# Side-chain replacements in a minibinder against a GmrSD N-terminal domain protein

The target was GmrSD restriction endonucleases N-terminal domain-containing protein.

Target sequence: MTNETPKRLMPPRLNLGRSYATTMMGPISRYKEYLAGRSFSKNLFGYREVMGFFLPPWQRGSVWTEKQKIAFVESAWKGVNLGTYSYNTAEIGSPYDNLLIDGQQRMTALQDYVEDKFPVFGYRYSEVTIVDRRMFEMMTTFASYETETEDETYLREYYNMLNFGGTAHKEDERA

Starting minibinder: SFREELEELMVLIFSGDYDDEEMKKIDERLQKIRQKAASLGDDEARLRFQVNVLYNYYQYVKRSR

Predicted complex (target, then binder):
């Protein structure tokens, strides 16, 4: 064993994958294609689903109230920075393909809204004008990161870091 | 202002409610706003992105007429 202090004391940085500067058109179009059966991703393991992504069992359930979901969609209409969401791609049929790693609550809010489950600013998604809908879908930024791994230990660490900050006193919430 | 012109063009183009004479005016307005967008700094990259999205959409629908 060497007595020398290592050059690096801090852990390695996470690999966040590719970044995409996309709009709401991205997840909404993808969801429509998924519902139409035109997605390559298959839910072979009975995972919960949101916006056509899969949620593995170690991820927590939806916890936002309707009021919180409405507030998120209000922010989207106003053009407020929505942050990013993160997902993982792997081989078709892999248990790690098409996993939503971060953004479950925001994606659940979006899914409920595009399914007309609540109004925002007085109108349900189906009730807005074509101008409004095109502006929402094409101009509302909701950027993402895409990882490509089958390393479950890495994916659980990534999920925990993004969602909880990795604290031991919340072990029942960790993946 | 740049933001006001972009907003007006978004509403007009996304409505699809314009004739051939209005399209010529839209062509001119889009060309001007694209030139202004090219000079925007990196801190205004969101506005440049929106102009590019609007331009590409307009070219697509114009080709479809």
């Amino acid at each position: 064993m060497t007595n020398e202090t290592p050059k690096r004391l801090m852990p390695p940085r996470l690999n966040l994958g590719r970044s995409y500067a996309t709009t709401m058109m991205g997840p909404i179009s993808r969801y429509k294609e998924y519902l139409a059966g035109r997605s390559f991703s298959k839910n072979l393991f009975g995972y919960r689903e949101v916006m056509g992504f899969f949620l593995p069992p170690w991820q927590r359930g939806s916890v936002w109230t309707e009021k919180q979901k409405i507030a998120f969609v209000e922010s989207a209409w106003k053009g407020v920075n929505l942050g990013t969401y993160s997902y993982n791609t792997a081989e078709i049929g892999s248990p790690y393909d098409n996993l939503l790693i971060d953004g479950q609550q925001r994606m659940t809010a979006l899914q409920d809204y595009v399914e007309d489950k609540f109004p925002v600013f007085g109108y349900r998604y189906s009730e807005v004008t074509i101008v409004d809908r095109r502006m929402f879908e094409m101009m509302t930024t909701f950027a993402s990161y895409e990882t490509e791994t089958e390393d479950e230990t890495y994916l659980r660490e990534y999920y925990n870091m993004l969602n909880f900050g990795g604290t031991a006193h919340k072990e029942d919430e960790r993946a | 202002s740049f933001r006001e012109e972009l907003e007006e063009l978004m509403v007009l183009i996304f409505s699809g409610d314009y004739d051939d004479e209005e399209m010529k005016k839209i062509d001119e307005r889009l060309q001007k706003i694209r030139q202004k967008a090219a000079s925007l700094g990196d801190d205004e990259a969101r506005l440049r992105f929106q102009v590019n999205v609007l331009y590409n959409y307009y070219q697509y629908v114009k080709r479809s007429r």

All structures and effects on binding were computer predictions, not measurements.

## E7L, S15I and V53F

This variant was expected to reduce affinity sharply relative to the starting design, the first reference. Binder E7 and S15, on helix 1, had only grazed target M135 and V131, while V53, on helix 3, had rested against target M138 and M139. A phenyl ring may have crowded those methionines, but the variant could not be placed reliably, and no single replacement could be blamed.

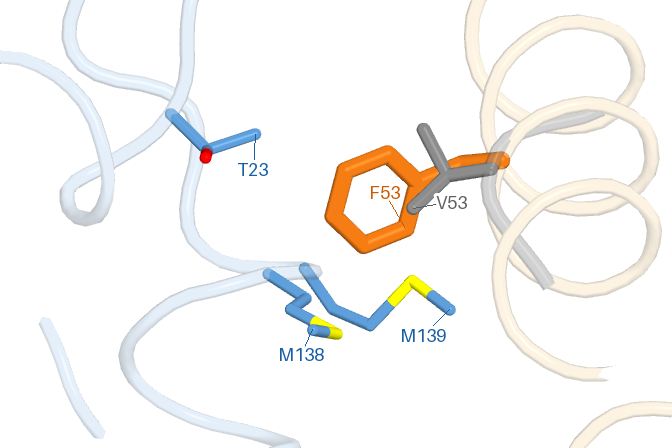
V53F overlaid on the reference pose near target T23, M138 and M139, with the old side chain gray, the new one orange and target residues blue. Throughout, dashed lines are the polar contacts of just the one model drawn; the text goes by what most predictions agree on, which may be fewer bonds.

## M10F

On its own, M10F was expected to hurt binding badly. The helix 1 methionine had lain against target M135 and M139, and with phenylalanine no dependable binding mode emerged. Both side chains are hydrophobic, so the likely problem was a rigid ring where a flexible chain had fitted.

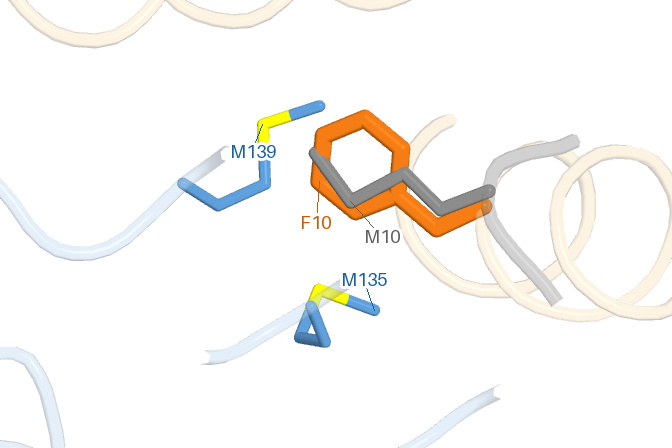
M10F beside target M135 and M139.

## Y57I

A large loss of affinity was expected from Y57I. The helix 3 tyrosine had hydrogen-bonded to target R134 and leaned on M138. The variant's placement was uncertain, but a shorter, branched isoleucine probably could not span those two residues as the ring had.

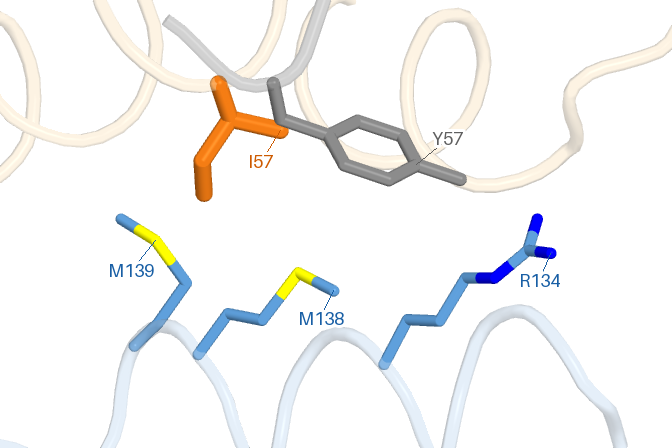
Y57I with target R134, M138 and M139.

## R46F, F49L and L54F

Together, these helix 3 replacements were expected to reduce affinity greatly. Binder R46 had hydrogen-bonded to the backbone of target G79, while binder F49 and L54 had touched target T23 and M139, respectively. A phenylalanine side chain cannot supply that hydrogen bond, though without a credible complex the cause stayed unresolved.

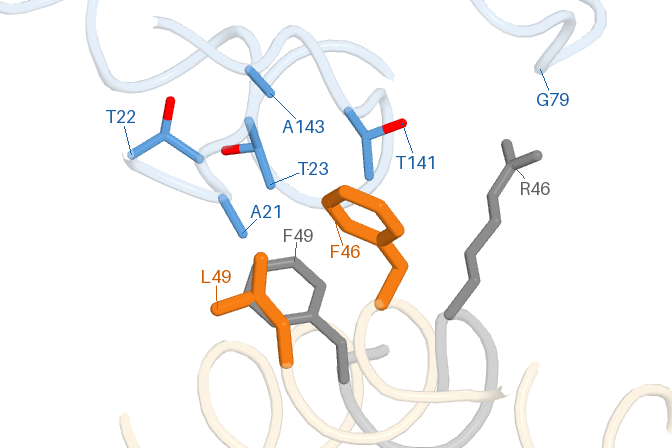
F49L and R46F among target A21, T22, T23, G79 and T141.

## F14W

Enlarging F14 to tryptophan was expected to hurt severely. From helix 1, the phenylalanine had contacted target V131, R134, M135, M138 and M139, and its backbone had hydrogen-bonded to R134. The variant had no well-defined position on the target, suggesting that this largely hydrophobic site lacked room for an indole.

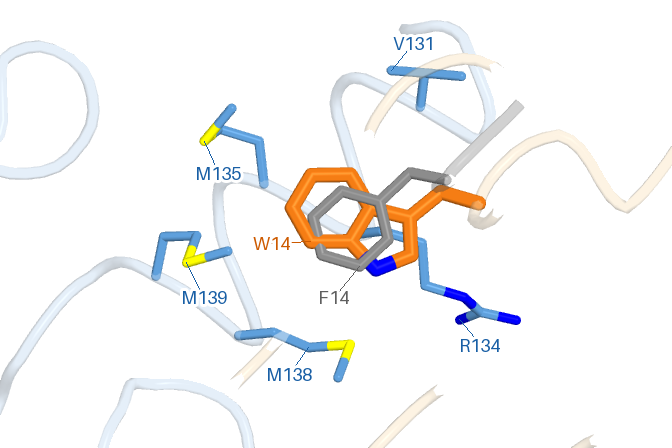
F14W amid target V131, R134, M135, M138 and M139.

## M10R, F14Q and Q50M

Affinity was expected to fall steeply with this combination. Binder M10, F14 and Q50 had all touched target M139, and no trustworthy arrangement was found once they were replaced. Putting a charge and a polar amide against the methionine-rich patch plausibly cost hydration without providing good partners in return.

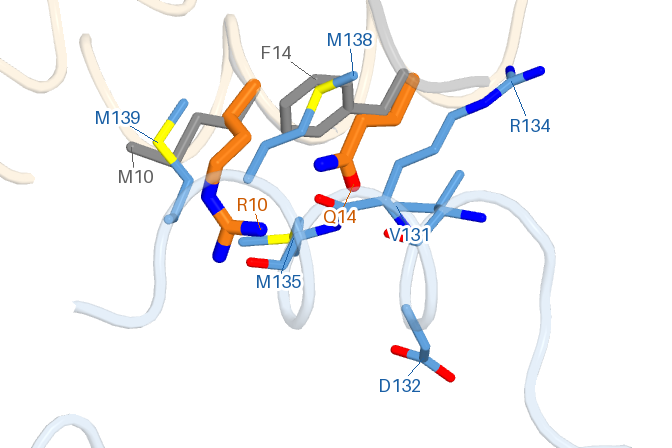
F14Q and M10R superposed on the reference pose near target V131, D132, R134, M135, M138 and M139.

## R46A, Q50M and Y57F

These replacements were expected to reduce affinity. Binder A46 lost the arginine's hydrogen bond to target G79 and made no lasting contact, while M50 stayed against target M139. Binder F57 gave up the hydroxyl's bond to target R134 but lay against R134 and M138. Elsewhere, binder V11 lost contact with target V131. Any of these losses could have contributed.

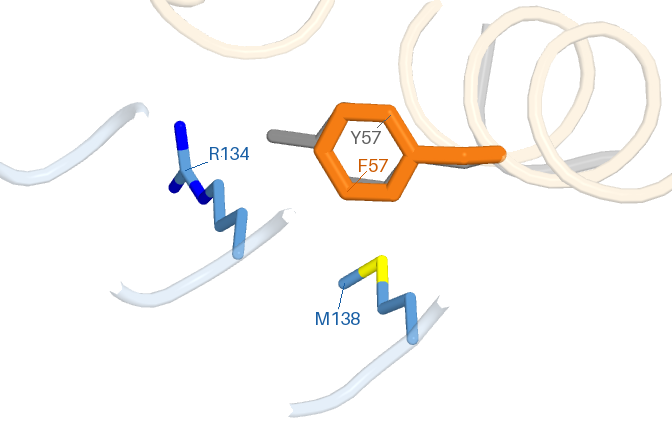
Y57F next to target R134 and M138.

## Y57T

Threonine at binder position 57 was expected to hurt a great deal. It retained a hydroxyl, but presumably too close to the backbone to reach target R134, and it offered little surface to cover target M138. As with isoleucine, the complex was poorly defined, pointing to a need for the ring.

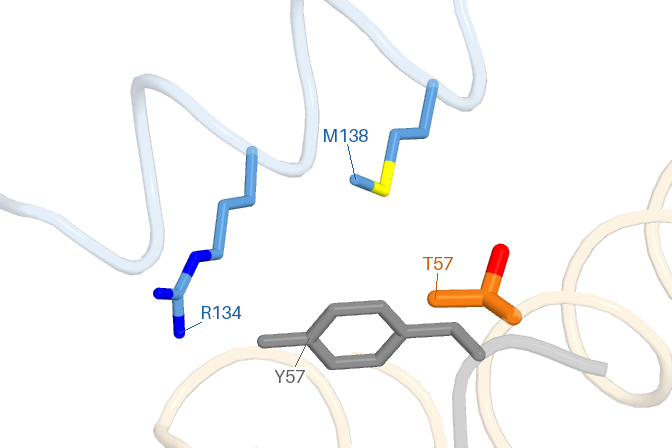
Y57T alongside target R134 and M138.

## M10A, S15D and Y57F

This variant was expected to enhance affinity, and it became the reference. Binder A10 still touched target M135 and M139, D15 sat more firmly on target V131 than serine had, and F57 lay against target R134 and M138.

Other contacts shifted too. Binder L6 reached target M139 as binder V53 left it, and R46 exchanged its hydrogen bond to target G79 for bonds to N81 and T141. The smaller alanine may have let the helices settle differently, although its contribution was not isolated. The tyrosine hydroxyl was evidently dispensable in this setting.

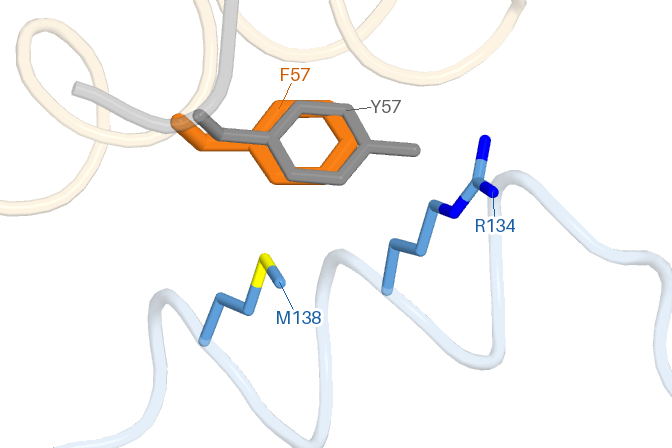
Y57F shown with target R134 and M138.

## V11I, G16E and F49N

Affinity was expected to stay essentially unchanged, so this set was not kept. Binder I11 touched target V131 as valine had, and E16 gave a previously uninvolved loop position a salt bridge to target R134. Binder N49 traded the phenylalanine's broad contact with target A21, T22, T23 and T141 for contact with A21 and a hydrogen bond to its backbone. Binder Q50 also took over from R46 in bonding to target T141. Gains and losses may have cancelled.

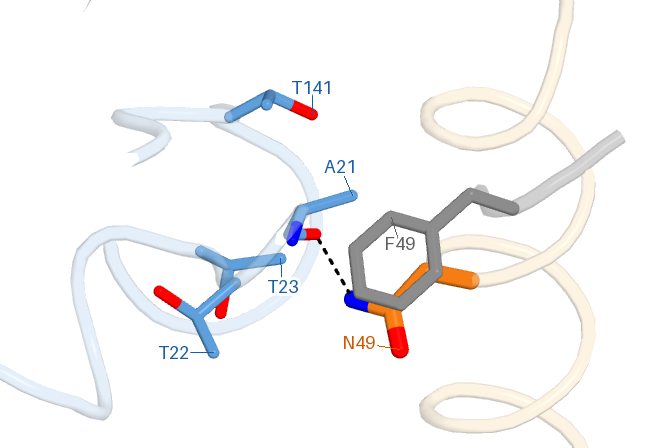
F49N near target A21, T22, T23 and T141.

## A10E, D15P and F57V

The expected effect here was a steep reduction in affinity. No reliable complex was obtained, and each replacement carried a plausible liability. Glutamate brought charge to where alanine had met target M135 and M139, proline could have distorted helix 1 near target V131, and valine removed the ring that had covered target R134 and M138.

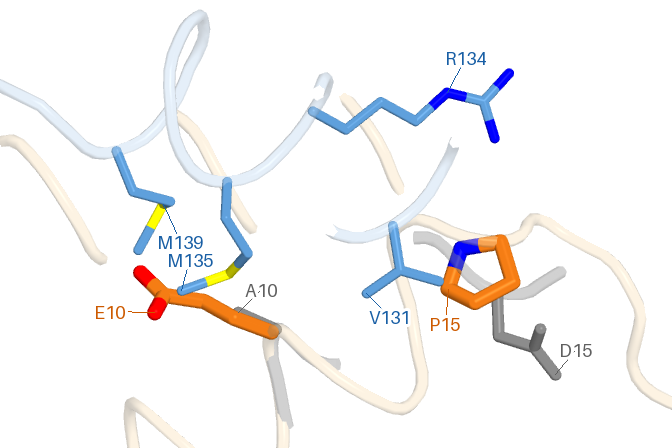
A10E and D15P mapped onto the reference pose beside target V131, R134, M135 and M139.

## G16E, R46E and F49N

This trio was expected to help binding and was carried forward. Binder E16 again paired with target R134, and N49 bonded to the backbone of target A21. Binder E46 rested on target T141, losing the arginine's hydrogen bonds, while Q50 gained one to T141. At target M135, binder E7 made contact and A10 lost it.

The earlier variant with G16E and F49N had only matched the same reference. The difference therefore lay in adding R46E, keeping V11, or both.

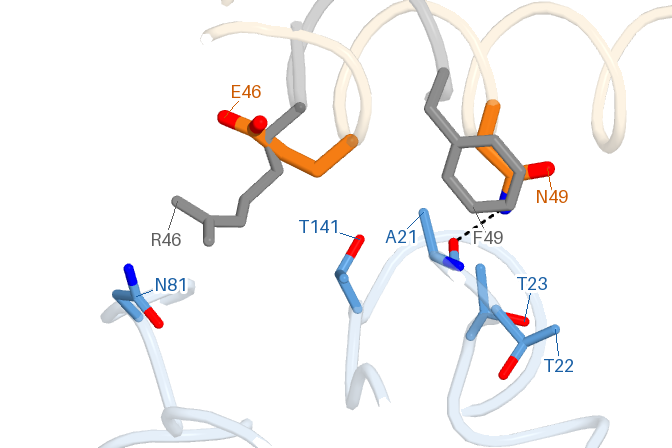
F49N and R46E with target A21, T22, T23, N81 and T141.

## V11M, Q50I and L54V

These replacements were expected neither to help nor to hurt appreciably, and the reference stood. Binder M11 reached target M135 as well as V131. Binder I50 stayed on target M139 but lacked the glutamine's hydrogen bonds to the M139 backbone and T141. Binder position 54 remained marginal, while V53 picked up target M25. Added hydrophobic contact perhaps offset the lost polar bonds.

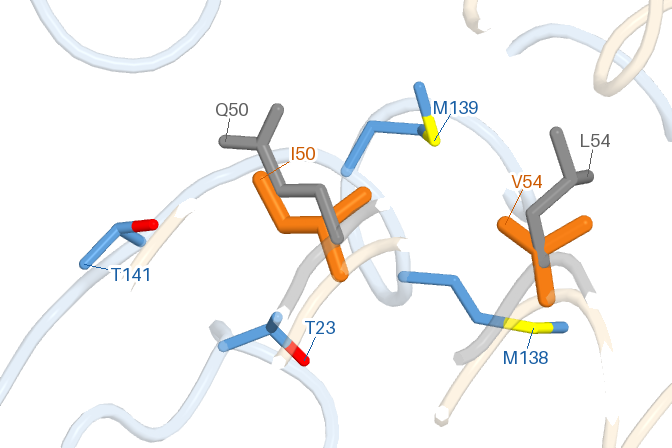
Q50I and L54V near target T23, M138, M139 and T141.

## E16K

Reversing this loop residue's charge was expected to reduce affinity. The glutamate's salt bridge to target R134 gave way to two positive charges close together. As a lone replacement, it offered direct support for a charge preference at binder position 16.

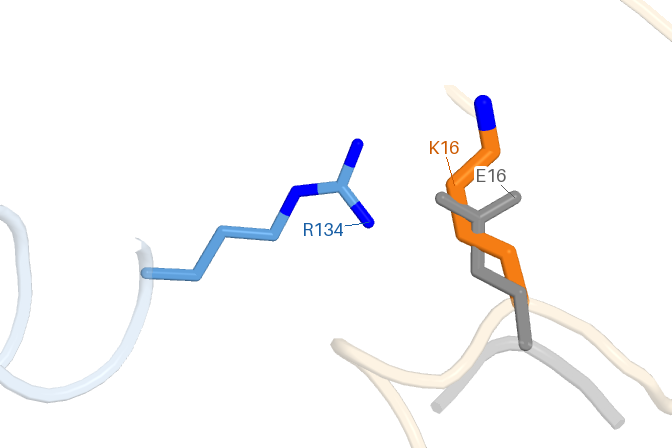
E16K beside target R134.

## V11F, D15E and F57I

This combination was expected to hurt binding heavily. Binder V11 and D15 had both contacted target V131, and the variant's placement was too uncertain to show how larger residues fitted there. Isoleucine at binder position 57 had already fared poorly alone, making loss of the ring a reasonable suspect.

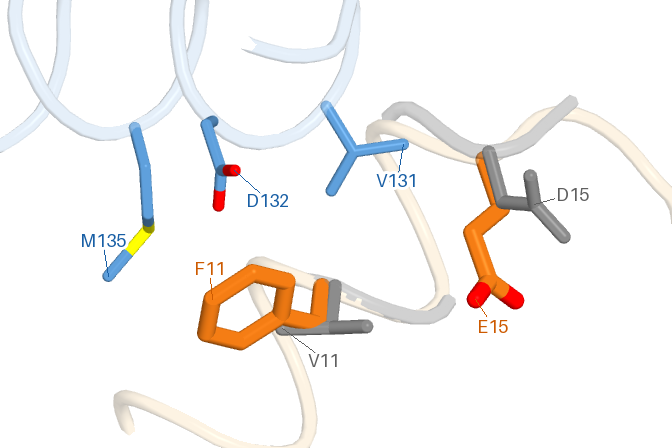
V11F and D15E by target V131, D132 and M135.

## L6F, E16D and V53Y

Much weaker binding was expected of this variant. Binder F6 kept the leucine's contact with target M139, but the shorter D16 only brushed target R134, losing the salt bridge. Binder Y53 left target M138 for T23 and hydrogen-bonded to the A21 backbone, while binder N49 lost its own bond there. Binder E7 and A10 also lost their methionine contacts, although E46 gained a hydrogen bond to target T141. The bulky tyrosine may have displaced the binder, but its effect could not be separated from the others.

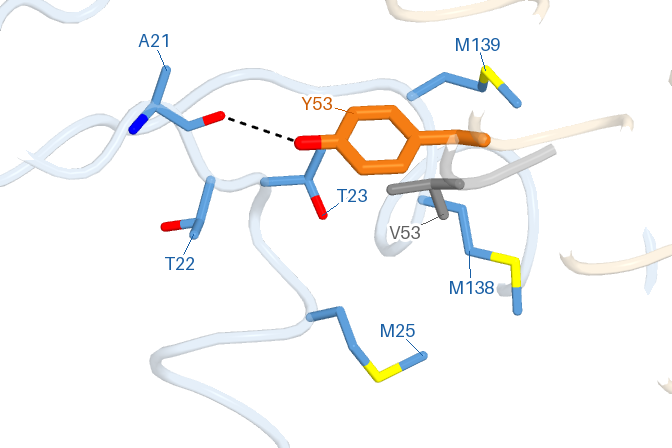
V53Y among target A21, T22, T23, M25, M138 and M139.

## E7D

Shortening E7 to aspartate was expected to enhance affinity, and the replacement was kept. This helix 1 residue still touched target M135, while binder A10 regained contact with M135 and binder E46 reached target A21. With the charge unchanged, a closer fit allowed by the shorter side chain seemed a likely explanation.

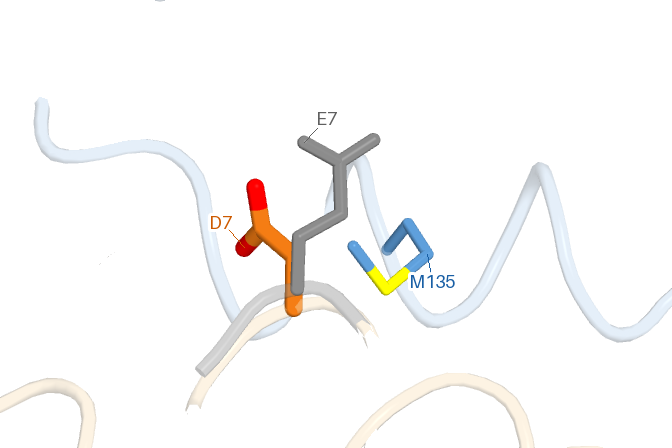
E7D next to target M135.

## The design with E7D, M10A, S15D, G16E, R46E, F49N and Y57F

The best design overall carried these seven replacements. It was expected to bind far better than the start, and its interface was predicted with confidence.

Final sequence: SFREELDELAVLIFDEDYDDEEMKKIDERLQKIRQKAASLGDDEAELRNQVNVLYNFYQYVKRSR

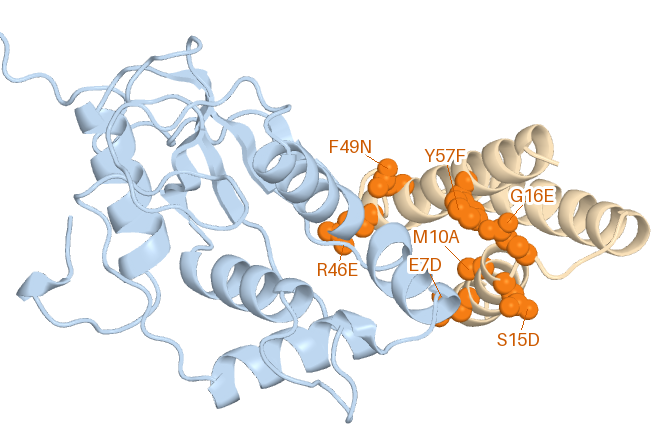
The whole final complex, with the target pale blue, the binder pale orange and side chains that differ from the start as orange spheres.

## What the predictions favored

The predictions favored a close hydrophobic fit to the target helix bearing V131, R134, M135, M138 and M139. Binder F14 was its centre, and an aromatic ring at position 57 covered target R134 and M138. Around them, the preferred design used aliphatic side chains at binder positions 6, 10, 11 and 53, and short aspartates at 7 and 15.

At the polar edges, the favored binder had E16 paired with target R134, N49 bonded to the target A21 backbone, Q50 bonded to target M139 and T141, and E46 against target A21 and T141. Binder positions 11, 50 and 54 appeared to tolerate some nonaromatic hydrophobic alternatives.

Single replacements argued against phenylalanine at binder position 10, tryptophan at 14, lysine at 16 and small branched residues at 57. Charged residues at 10, glutamine at 14, aspartate at 16 and aromatic rings at 53 also looked unfavorable for predicted binding, though each was tested only alongside other changes.